The target was a TrmB N-terminal domain-containing transcription regulator from Candidatus Bathyarchaeota, possibly a single domain of that protein. The site covered one face of a helix and the neighboring strands and loops, where aromatic side chains lay among charged ones.

Target sequence: MSAKLRKQALQLLAEQPMTLRELAEKMELKEKRAFKVLRSLFEKGEISAFTDDDKIRRYRSAEAST

The binder was an antibody Fv with heavy (HC) and light (LC) variable domains: VH: QVQLVQSGAEVKKPGSSVKVSCKASGGTASVDPFSWVRQAPGQGLEWMGWIDASFDLTNYAQKFQGRVIITADESSNTAYMELNSLKSEDTAVYYCAKKSDERKINGRYVRINGLAIWGQGTMVTVSS VL: DIVLTQTPLSLPVSLGDQASISCRSSQSLVHSSGNTYLHWYLQKPGQSPKLLIYKVSNRLSGVPDRFSGSGSGTDFTLKISRVEAEDLGVYFCSQTTRTRIVTFGAGTKLELK

A model of the two together, with the target as the first chain:
């Protein structure tokens, strides 16, 4: 698992929450690979998931402050 | 508001197993992991482990590794905790719990990192 | 592993007293993000634990402002400015800093003299 990919994903999610598809597109990865990156970040406690009002699952930085 | 509803009390013999369920309902669905916490009579809180069904991830407290199996059914928003090879010291109330978010006055959500949502508890009594 | 040590284990009070409960961690609870993941729970007799304060000092909605949390690094304090009967029970500190593992202190029983 690439530390570079984890850092890239975390930076993107710190800017805004997004779906798996949106994250994969921004990282230029297949969804399966982007999911493995999300899973690694989740296991490390650096992201969380939520279901928005549209019932669609999105991911965000667990450490987002404001 | 999300609610966690657990299965009913159980009386078990030593050496048997117990499986407790926890169903999440109401509010905007929380996809946070289900945590399991137990409390023996007159004792403190003891975290057992958690599961996230969407990532197919589990993590167990070392004390329970090998005896506890935590599973989940994402379609029914239900988690299960199975404890095997029961002993009298496993007599406890078993809770499920989740993290949550809090909506602020300005319309933003703030991540609550503690376990904000708790089930009602399930008493499991192990007696000879 | 992170160990949380609460003192005192029992705190007898009269209604209207100020109460102060300490939680000390064996390791810093400051996450790399700069947040400190130390939380306080109250468990009243016969009830599930209830979260009162998250991330050191943030009161959950509906928690009276007579509850306040403070501290940093390894030393944390929960204060109740004027104890009411509904505040009696066992208080637990808890951390969620490392690898999504939850640790609880042993508890402090707030009880009438």
């Amino acid at each position: 698992m690439s530390a570079k990919l984890r850092k890239q994903a975390l930076q993107l999610l710190a800017e805004q929450p997004m779906t798996l598809r949106e994250l994969a597109e921004k990282m230029e990865l297949k969804e399966k690979r982007a999911f493995k990156v999300l899973r690694s970040l989740f296991e490390k406690g650096e992201i969380s998931a939520f279901t928005d009002d549209d019932k669609i699952r999105r991911y965000r930085s667990a450490e987002a402050s404001t | 508001q999300v609610q966690l509803v657990q299965s009913g009390a159980e009386v078990k013999k030593p050496g048997s197993s117990v499986k407790v369920s926890c169903k999440a309902s109401g509010g905007t669905a929380s996809v946070d992991p289900f945590s399991w916490v137990r409390q023996a009579p007159g004792q403190g809180l003891e975290w057992m482990g958690w599961i996230d069904a969407s990532f197919d991830l589990t993590n167990y407290a070392q004390k329970f590794q090998g005896r506890v199996i935590i599973t989940a059914d994402e379609s029914s928003n239900t988690a299960y905790m199975e404890l095997n090879s029961l002993k009298s010291e496993d007599t406890a109330v078993y809770y499920c719990a989740k993290k949550s978010d809090e909506r602020k006055i300005n319309g933003r959500y703030v991540r609550i990192n503690g376990l904000a949502i708790w089930g009602q508890g399930t008493m499991v009594t192990v007696s000879s | 592993d992170i160990v949380l040590t609460q003192t005192p284990l029992s705190l007898p009070v009269s209604l209207g007293d100020q109460a102060s409960i300490s939680c000390r961690s064996s390791q810093s609870l400051v996450h790399s993000s700069g947040n400190t993941y130390l939380h306080w729970y109250l468990q009243k007799p016969g009830q599930s634990p209830k979260l009162l304060i998250y991330k050191v000092s943030n009161r959950l909605s509906g928690v009276p402002d007579r509850f306040s949390g403070s501290g940093s690094g390894t030393d944390f304090t929960l204060k109740i400015s004027r104890v009411e009967a509904e505040d009696l029970g066992v208080y637990f500190c808890s951390q969620t800093t490392r690898t999504r593992i939850v640790t609880f202190g042993a508890g402090t029983k707030l009880e009438l003299k």

Numbering is sequential along each chain, and residues without an HC or LC label belong to the target. All structures and binding outcomes were predictions, with no affinity measurements behind them.

At the start, HC Phe55 lay against target Phe35, Leu38, Arg39, Phe42 and Tyr59. HC Pro33, HC Trp50, HC Asp52 and HC Leu57 also met Phe42, while CDR-L1 engaged Glu63.

Changing HC aspartate 52 to arginine, in CDR-H2, was predicted to diminish binding sharply. The aspartate had rested against Phe42, and the variant could not be placed reliably on the target. A long, positive side chain may have been hard to accommodate there.

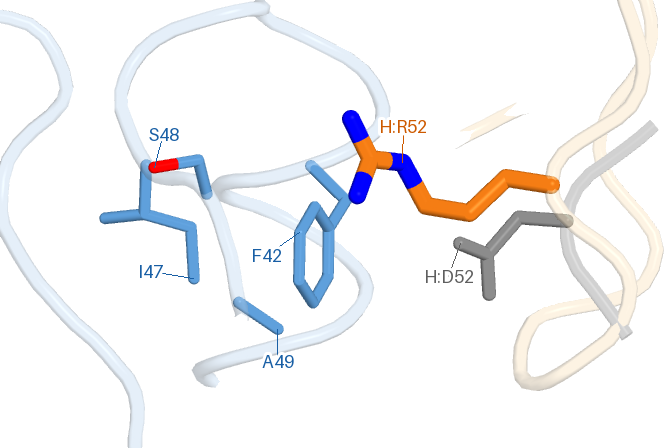
HC aspartate 52 (gray) to arginine (orange), with target Phe42, Ile47, Ser48 and Ala49 (blue). Only one of the repeated predictions is pictured each time, with dashes for its possible hydrogen bonds; the text counts only contacts that most of the models share.

A variant combining HC aspartate 52 to leucine with HC leucine 57 to asparagine was predicted to bind far more weakly. Both original residues touched Phe42, and HC Leu57 also reached Arg39 and Glu43. No dependable complex emerged, and either substitution could have been responsible.

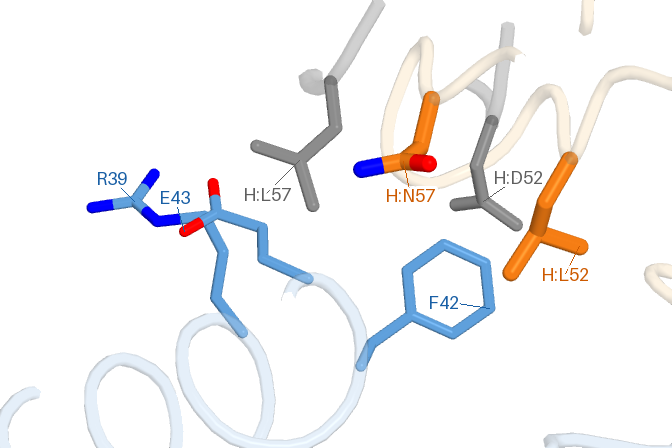
HC aspartate 52 to leucine and HC leucine 57 to asparagine, near target Arg39, Phe42 and Glu43.

The substitution of HC phenylalanine 55 to isoleucine was expected to reduce affinity greatly. The CDR-H2 phenylalanine had bridged the helix and Tyr59, with a backbone hydrogen bond to Arg39. The variant's binding geometry was uncertain, but a shorter, branched side chain probably could not cover the same surface as a flat ring.

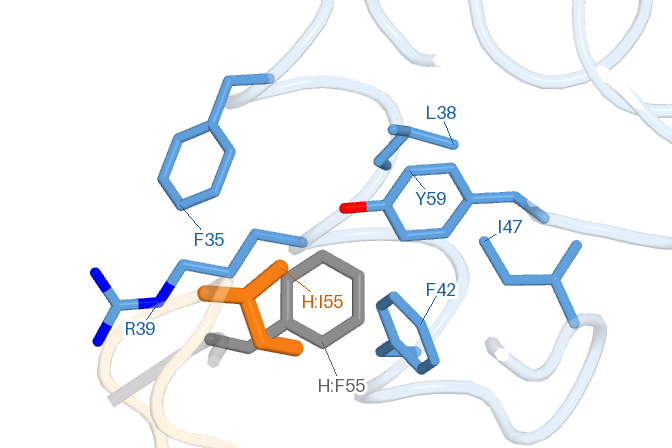
HC phenylalanine 55 to isoleucine, among target Phe35, Leu38, Arg39, Phe42 and Tyr59.

Two CDR-H1 substitutions, HC alanine 29 to isoleucine and HC valine 31 to serine, were predicted to boost binding. The alanine had grazed Thr51, whereas the isoleucine held no lasting contact. The valine had lain against Ala49, Phe50 and Arg57; the serine instead met Thr51 and formed backbone hydrogen bonds with Thr51 and Arg57.

The binder shifted, and Arg57 gained a backbone hydrogen bond with HC Ser30, a salt bridge with HC Asp52 and packing from HC Ser54. A small polar residue may have let the loop settle against the strands, although neither substitution was tested alone. This variant became the parent sequence.

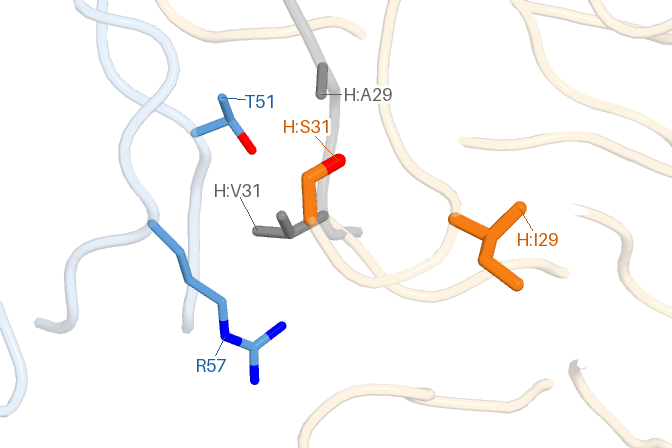
HC alanine 29 to isoleucine and HC valine 31 to serine, near target Thr51 and Arg57, with the old binder overlaid on the new pose.

Changing HC leucine 57 to proline was expected to reduce affinity severely. The leucine had covered Arg39, Phe42 and Glu43, and no trustworthy arrangement was found for the variant. Proline has less reach and restricts the backbone, so it may have both removed packing and distorted CDR-H2.

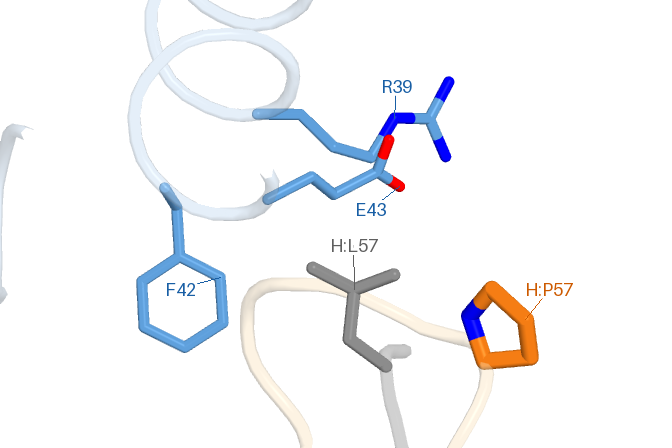
HC leucine 57 to proline, beside target Arg39, Phe42 and Glu43.

With HC phenylalanine 55 to tryptophan and HC leucine 57 to phenylalanine, the Fv was predicted to bind much more weakly. The original pair had sat together on the helix, sharing Arg39 and Phe42, while the variant's placement was unresolved. Larger rings may have crowded this surface despite being hydrophobic.

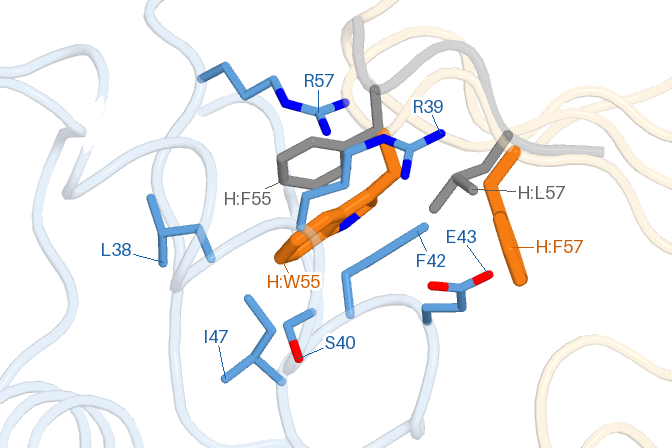
HC phenylalanine 55 to tryptophan and HC leucine 57 to phenylalanine, overlaid on the parent pose near target Leu38, Arg39, Phe42 and Glu43.

The pairing of HC serine 54 to methionine with HC arginine 111 to leucine was expected to enhance affinity. Methionine kept the serine's contact with Arg57 and extended to Phe35. In CDR-H3, leucine still lay against Arg60 but no longer brought a positive charge close to it. HC Tyr109 gained a hydrogen bond to Arg58, while HC Asp56 lost its backbone hydrogen bond to Arg39. Added nonpolar contact, relief of repulsion or both could explain the gain, and both substitutions were carried forward.

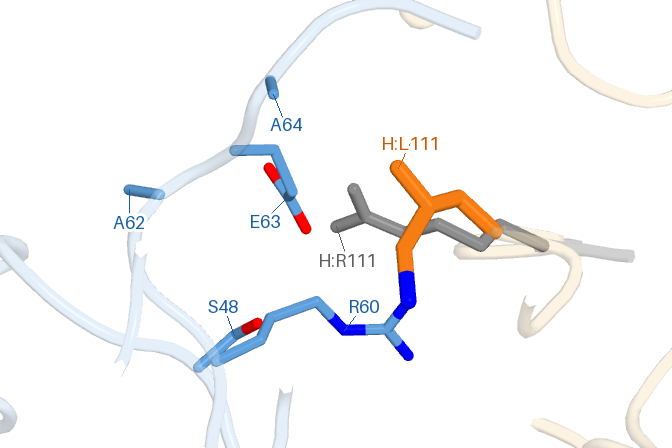
HC arginine 111 to leucine, with target Ser48, Arg60, Ala62, Glu63 and Ala64.

On its own, HC phenylalanine 55 to methionine was predicted to diminish binding greatly. Methionine touched the same residues and kept the backbone hydrogen bond to Arg39. HC Asp56 regained its bond to Arg39, but HC Met54 lost Phe35. These modest changes hardly explained so large an effect; perhaps a flexible chain filled the aromatic patch less well than a rigid ring.

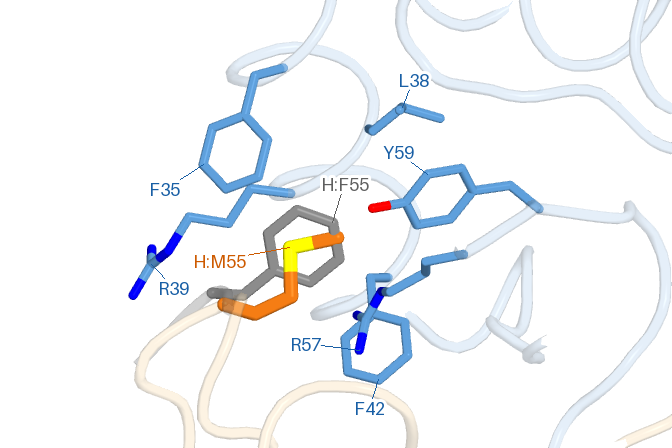
HC phenylalanine 55 to methionine, among target Phe35, Leu38, Arg39, Phe42 and Tyr59.

A variant carrying HC serine 30 to tryptophan and HC serine 31 to aspartate was predicted to bind far more weakly. Tryptophan only brushed Arg57, where serine had made a backbone hydrogen bond. Aspartate kept its position's bond to Arg57 but gave up Thr51. The binder moved, bringing HC Tyr109 against Arg60 while breaking the salt bridge from HC Asp52 to Arg57 and parting HC Lys99 from Ala49 and HC Asp101 from Thr51. Added bulk or charge plausibly unseated CDR-H1.

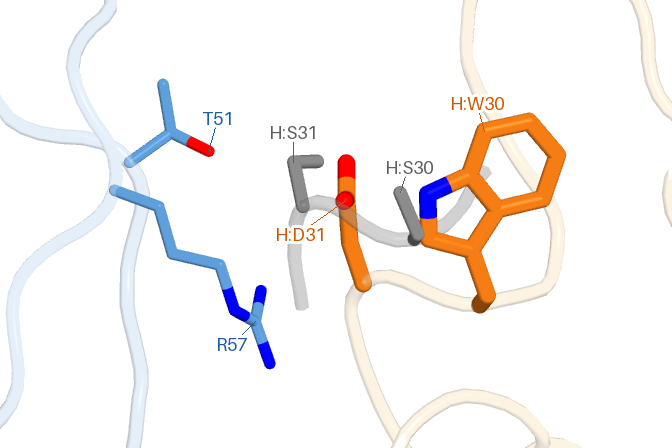
HC serine 30 to tryptophan and HC serine 31 to aspartate, near target Thr51 and Arg57.

Together, HC leucine 57 to arginine and LC serine 33 to valine were expected to reduce affinity sharply. The leucine had lain on the helix and the CDR-L1 serine against Glu63 and Ala64, but the variant gave no reliable contacts to compare. Repulsion from target Arg39 was one possible cause, though the LC substitution could also have contributed.

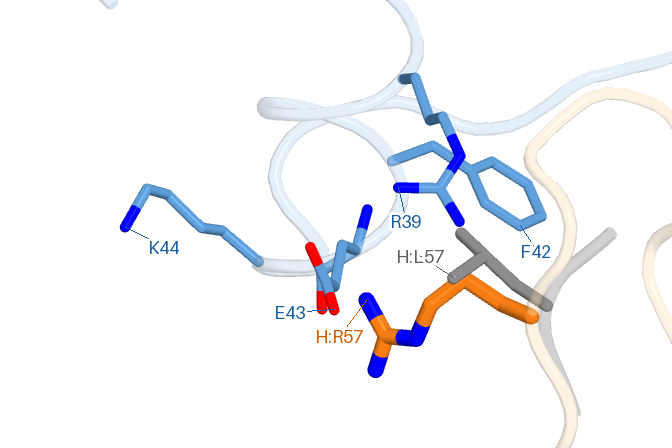
HC leucine 57 to arginine, overlaid on the parent pose beside target Arg39, Phe42, Glu43 and Lys44.

Combining HC phenylalanine 55 to methionine with LC serine 32 to asparagine was predicted to diminish binding greatly. The LC position merely traded a glancing contact with Ala62 for one with Glu63. Methionine again preserved the ring's partners, with HC Asp56 regaining Arg39 and HC Met54 losing Phe35. Given its effect alone, the methionine was the likely cause.

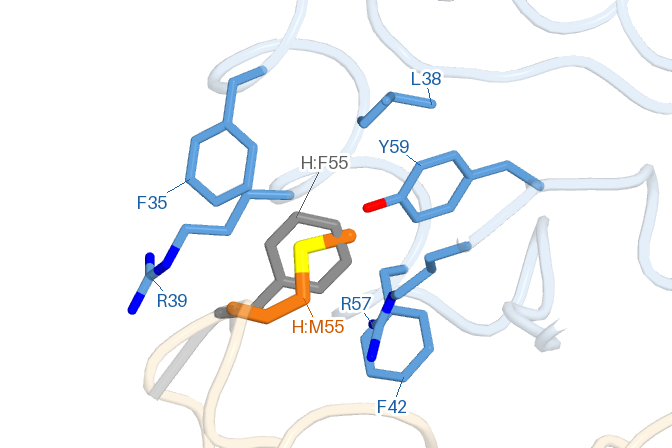
HC phenylalanine 55 to methionine, with target Phe35, Leu38, Arg39, Phe42, Arg57 and Tyr59.

The substitutions HC lysine 99 to glutamate and LC asparagine 35 to isoleucine were expected to reduce affinity. The CDR-H3 lysine had touched Phe50 and hydrogen-bonded to the Ala49 backbone, while the asparagine had skimmed Ala64 through Thr66. Neither replacement held a contact. As the binder shifted, HC Arg103 met Phe50, HC Lys104 paired with Asp53 and HC Asp56 regained Arg39. These gains apparently did not offset the losses, which extended to HC Met54 on Phe35 and HC Asp101 on Thr51 and Lys55.

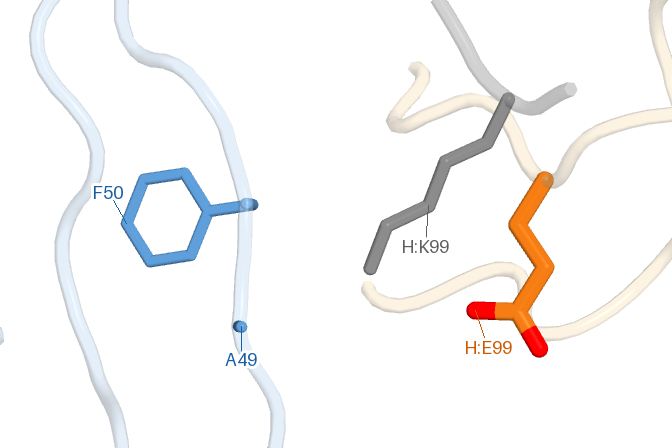
HC lysine 99 to glutamate, near target Ala49 and Phe50.

With HC leucine 57 to tyrosine and LC tyrosine 37 to histidine, the variant was predicted to bind much more weakly. The new tyrosine retained Phe42 and Glu43 but missed Arg39, and the LC position had no persistent contact before or after. HC Lys99 lost its bond to Ala49, and HC Asp101 lost Thr51 and its salt bridge with Lys55. The ring may have fitted the helix poorly, although an indirect LC effect remained possible.

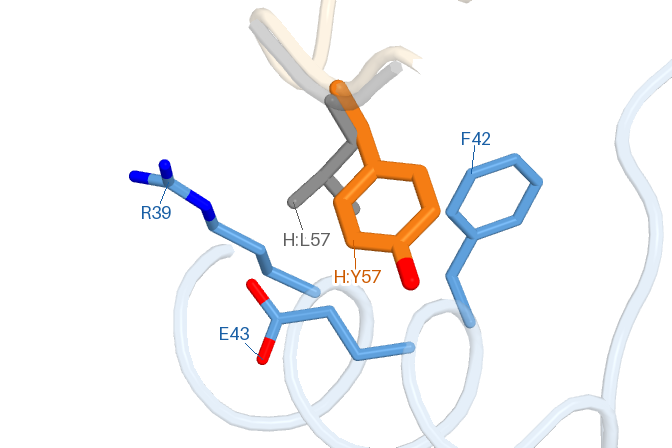
HC leucine 57 to tyrosine, beside target Arg39, Phe42 and Glu43.

Changing HC phenylalanine 55 to aspartate and HC leucine 111 to tyrosine was predicted to diminish binding severely. The original residues had engaged the aromatic patch and Arg60, respectively, and the new complex could not be modelled with confidence. Burying a carboxylate in place of the ring was probably costly, but the tyrosine's share was unknown.

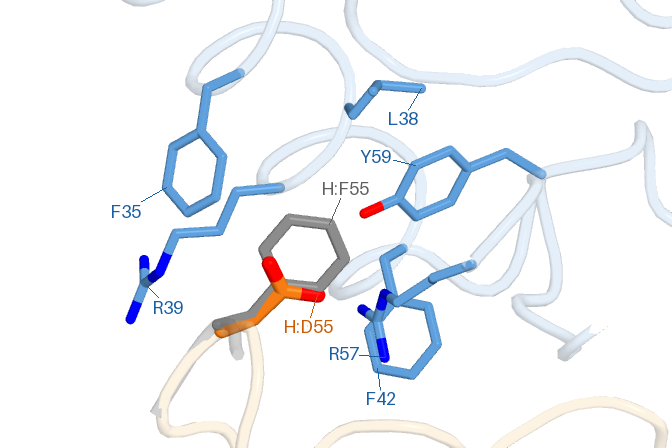
HC phenylalanine 55 to aspartate, overlaid on the parent pose among target Phe35, Leu38, Arg39, Phe42 and Tyr59.

A single CDR-H3 substitution, HC alanine 116 to serine, was expected to enhance affinity. Neither residue consistently touched the target, so direct contact did not explain the result. Elsewhere, LC Ser32 gained a hydrogen bond to Glu63, LC Arg98 met Gly45, and LC Arg100 bonded to the Phe42 backbone. The serine may have adjusted how the light chain was presented, and it joined the parent sequence.

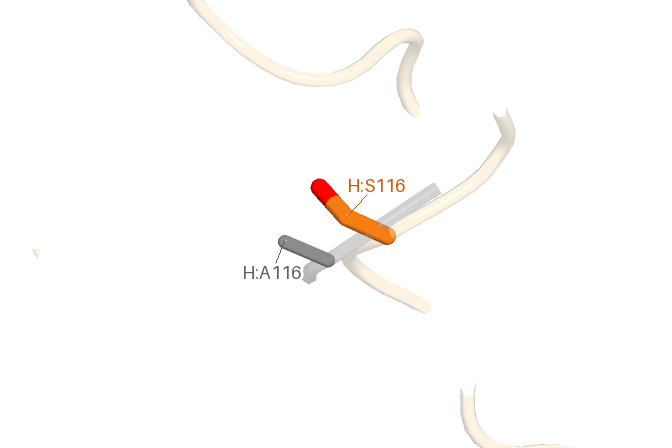
HC alanine 116 to serine, with no target residue near enough to be drawn.

A variant with HC serine 30 to asparagine and HC valine 110 to proline was predicted to bind more tightly. Asparagine preserved the backbone hydrogen bond to Arg57, and neither valine nor proline made lasting contact. HC Arg103, however, gained packing and a salt bridge with Asp53. Proline might have favored a useful CDR-H3 shape, but the two effects were not separated. Both substitutions were kept.

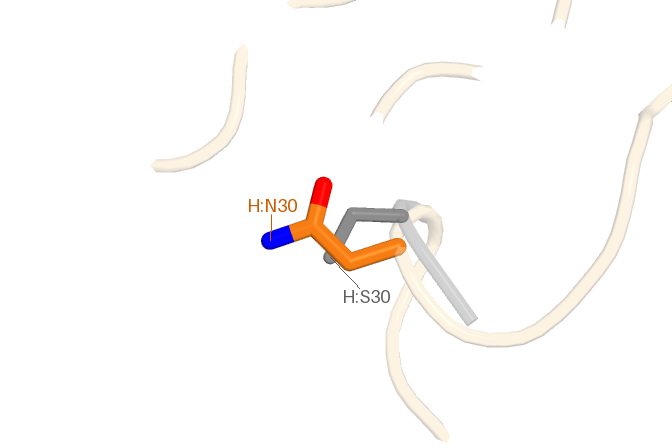
HC serine 30 to asparagine, with no target residue within drawing range.

Changing HC aspartate 52 to tyrosine and HC leucine 111 to isoleucine was expected to reduce affinity greatly. The aspartate had touched Phe42 and formed a salt bridge with Arg57, while the leucine lay against Arg60, Ala64 and Ser65. The variant's position on the target was uncertain. Loss of the small acidic residue would fit the earlier results at HC position 52, though isoleucine's branching may also have mattered.

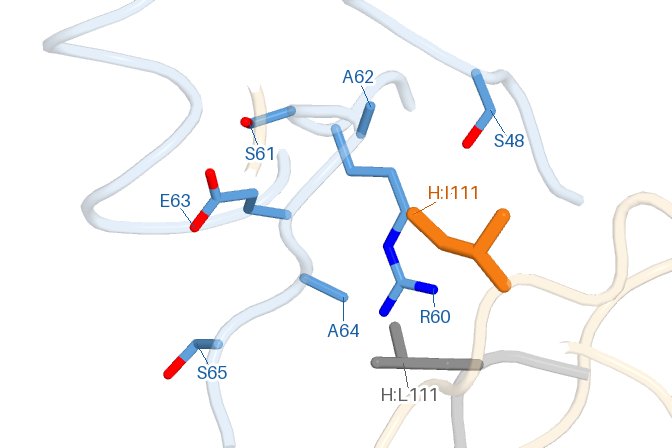
HC leucine 111 to isoleucine, near target Ser48 and Arg60 through Ser65.

The best design therefore carried HC Ile29, HC Asn30, HC Ser31, HC Met54, HC Pro110, HC Leu111 and HC Ser116, with an unchanged light chain. It was predicted to bind far more tightly than the starting Fv, and its interface was modelled with confidence.

Final sequence: VH: QVQLVQSGAEVKKPGSSVKVSCKASGGTINSDPFSWVRQAPGQGLEWMGWIDAMFDLTNYAQKFQGRVIITADESSNTAYMELNSLKSEDTAVYYCAKKSDERKINGRYPLINGLSIWGQGTMVTVSS VL: DIVLTQTPLSLPVSLGDQASISCRSSQSLVHSSGNTYLHWYLQKPGQSPKLLIYKVSNRLSGVPDRFSGSGSGTDFTLKISRVEAEDLGVYFCSQTTRTRIVTFGAGTKLELK

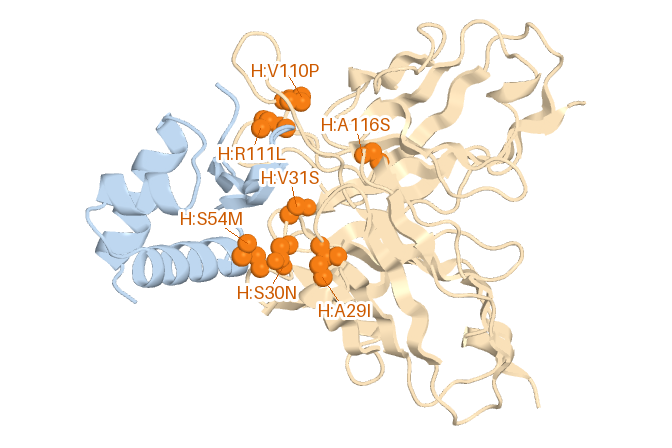
The final complex, with the target pale blue, the binder pale orange and side chains that differ from the start as orange spheres.

On the target's helix, the predictions favored a closely fitted hydrophobic surface: phenylalanine at HC 55 against Phe35, Leu38, Arg39, Phe42 and neighboring Tyr59, and leucine at HC 57 across Arg39, Phe42 and Glu43. They also favored a short acid at HC 52, between Phe42 and Arg57. Every variant that altered one of these positions was predicted to bind far more weakly, even when the replacement was hydrophobic.

Along the strands, the favored designs had small polar residues at HC 30 and HC 31 for backbone hydrogen bonding, methionine at HC 54 reaching Phe35, and uncharged leucine at HC 111 beside Arg60. These preferences came from paired substitutions and were less certain individually. CDR-H3 supplied complementary charges, with HC Asp101 facing Lys55, HC Glu102 facing Arg60 and HC Arg103 facing Asp53. Polar LC residues held the loop around Glu63, apparently with indirect help from serine at HC 116. The predictions argued against replacing the CDR-H2 anchors, loading HC 30 and HC 31 with bulk and charge and, more tentatively, placing a positive charge at HC 111 or a negative one at HC 99.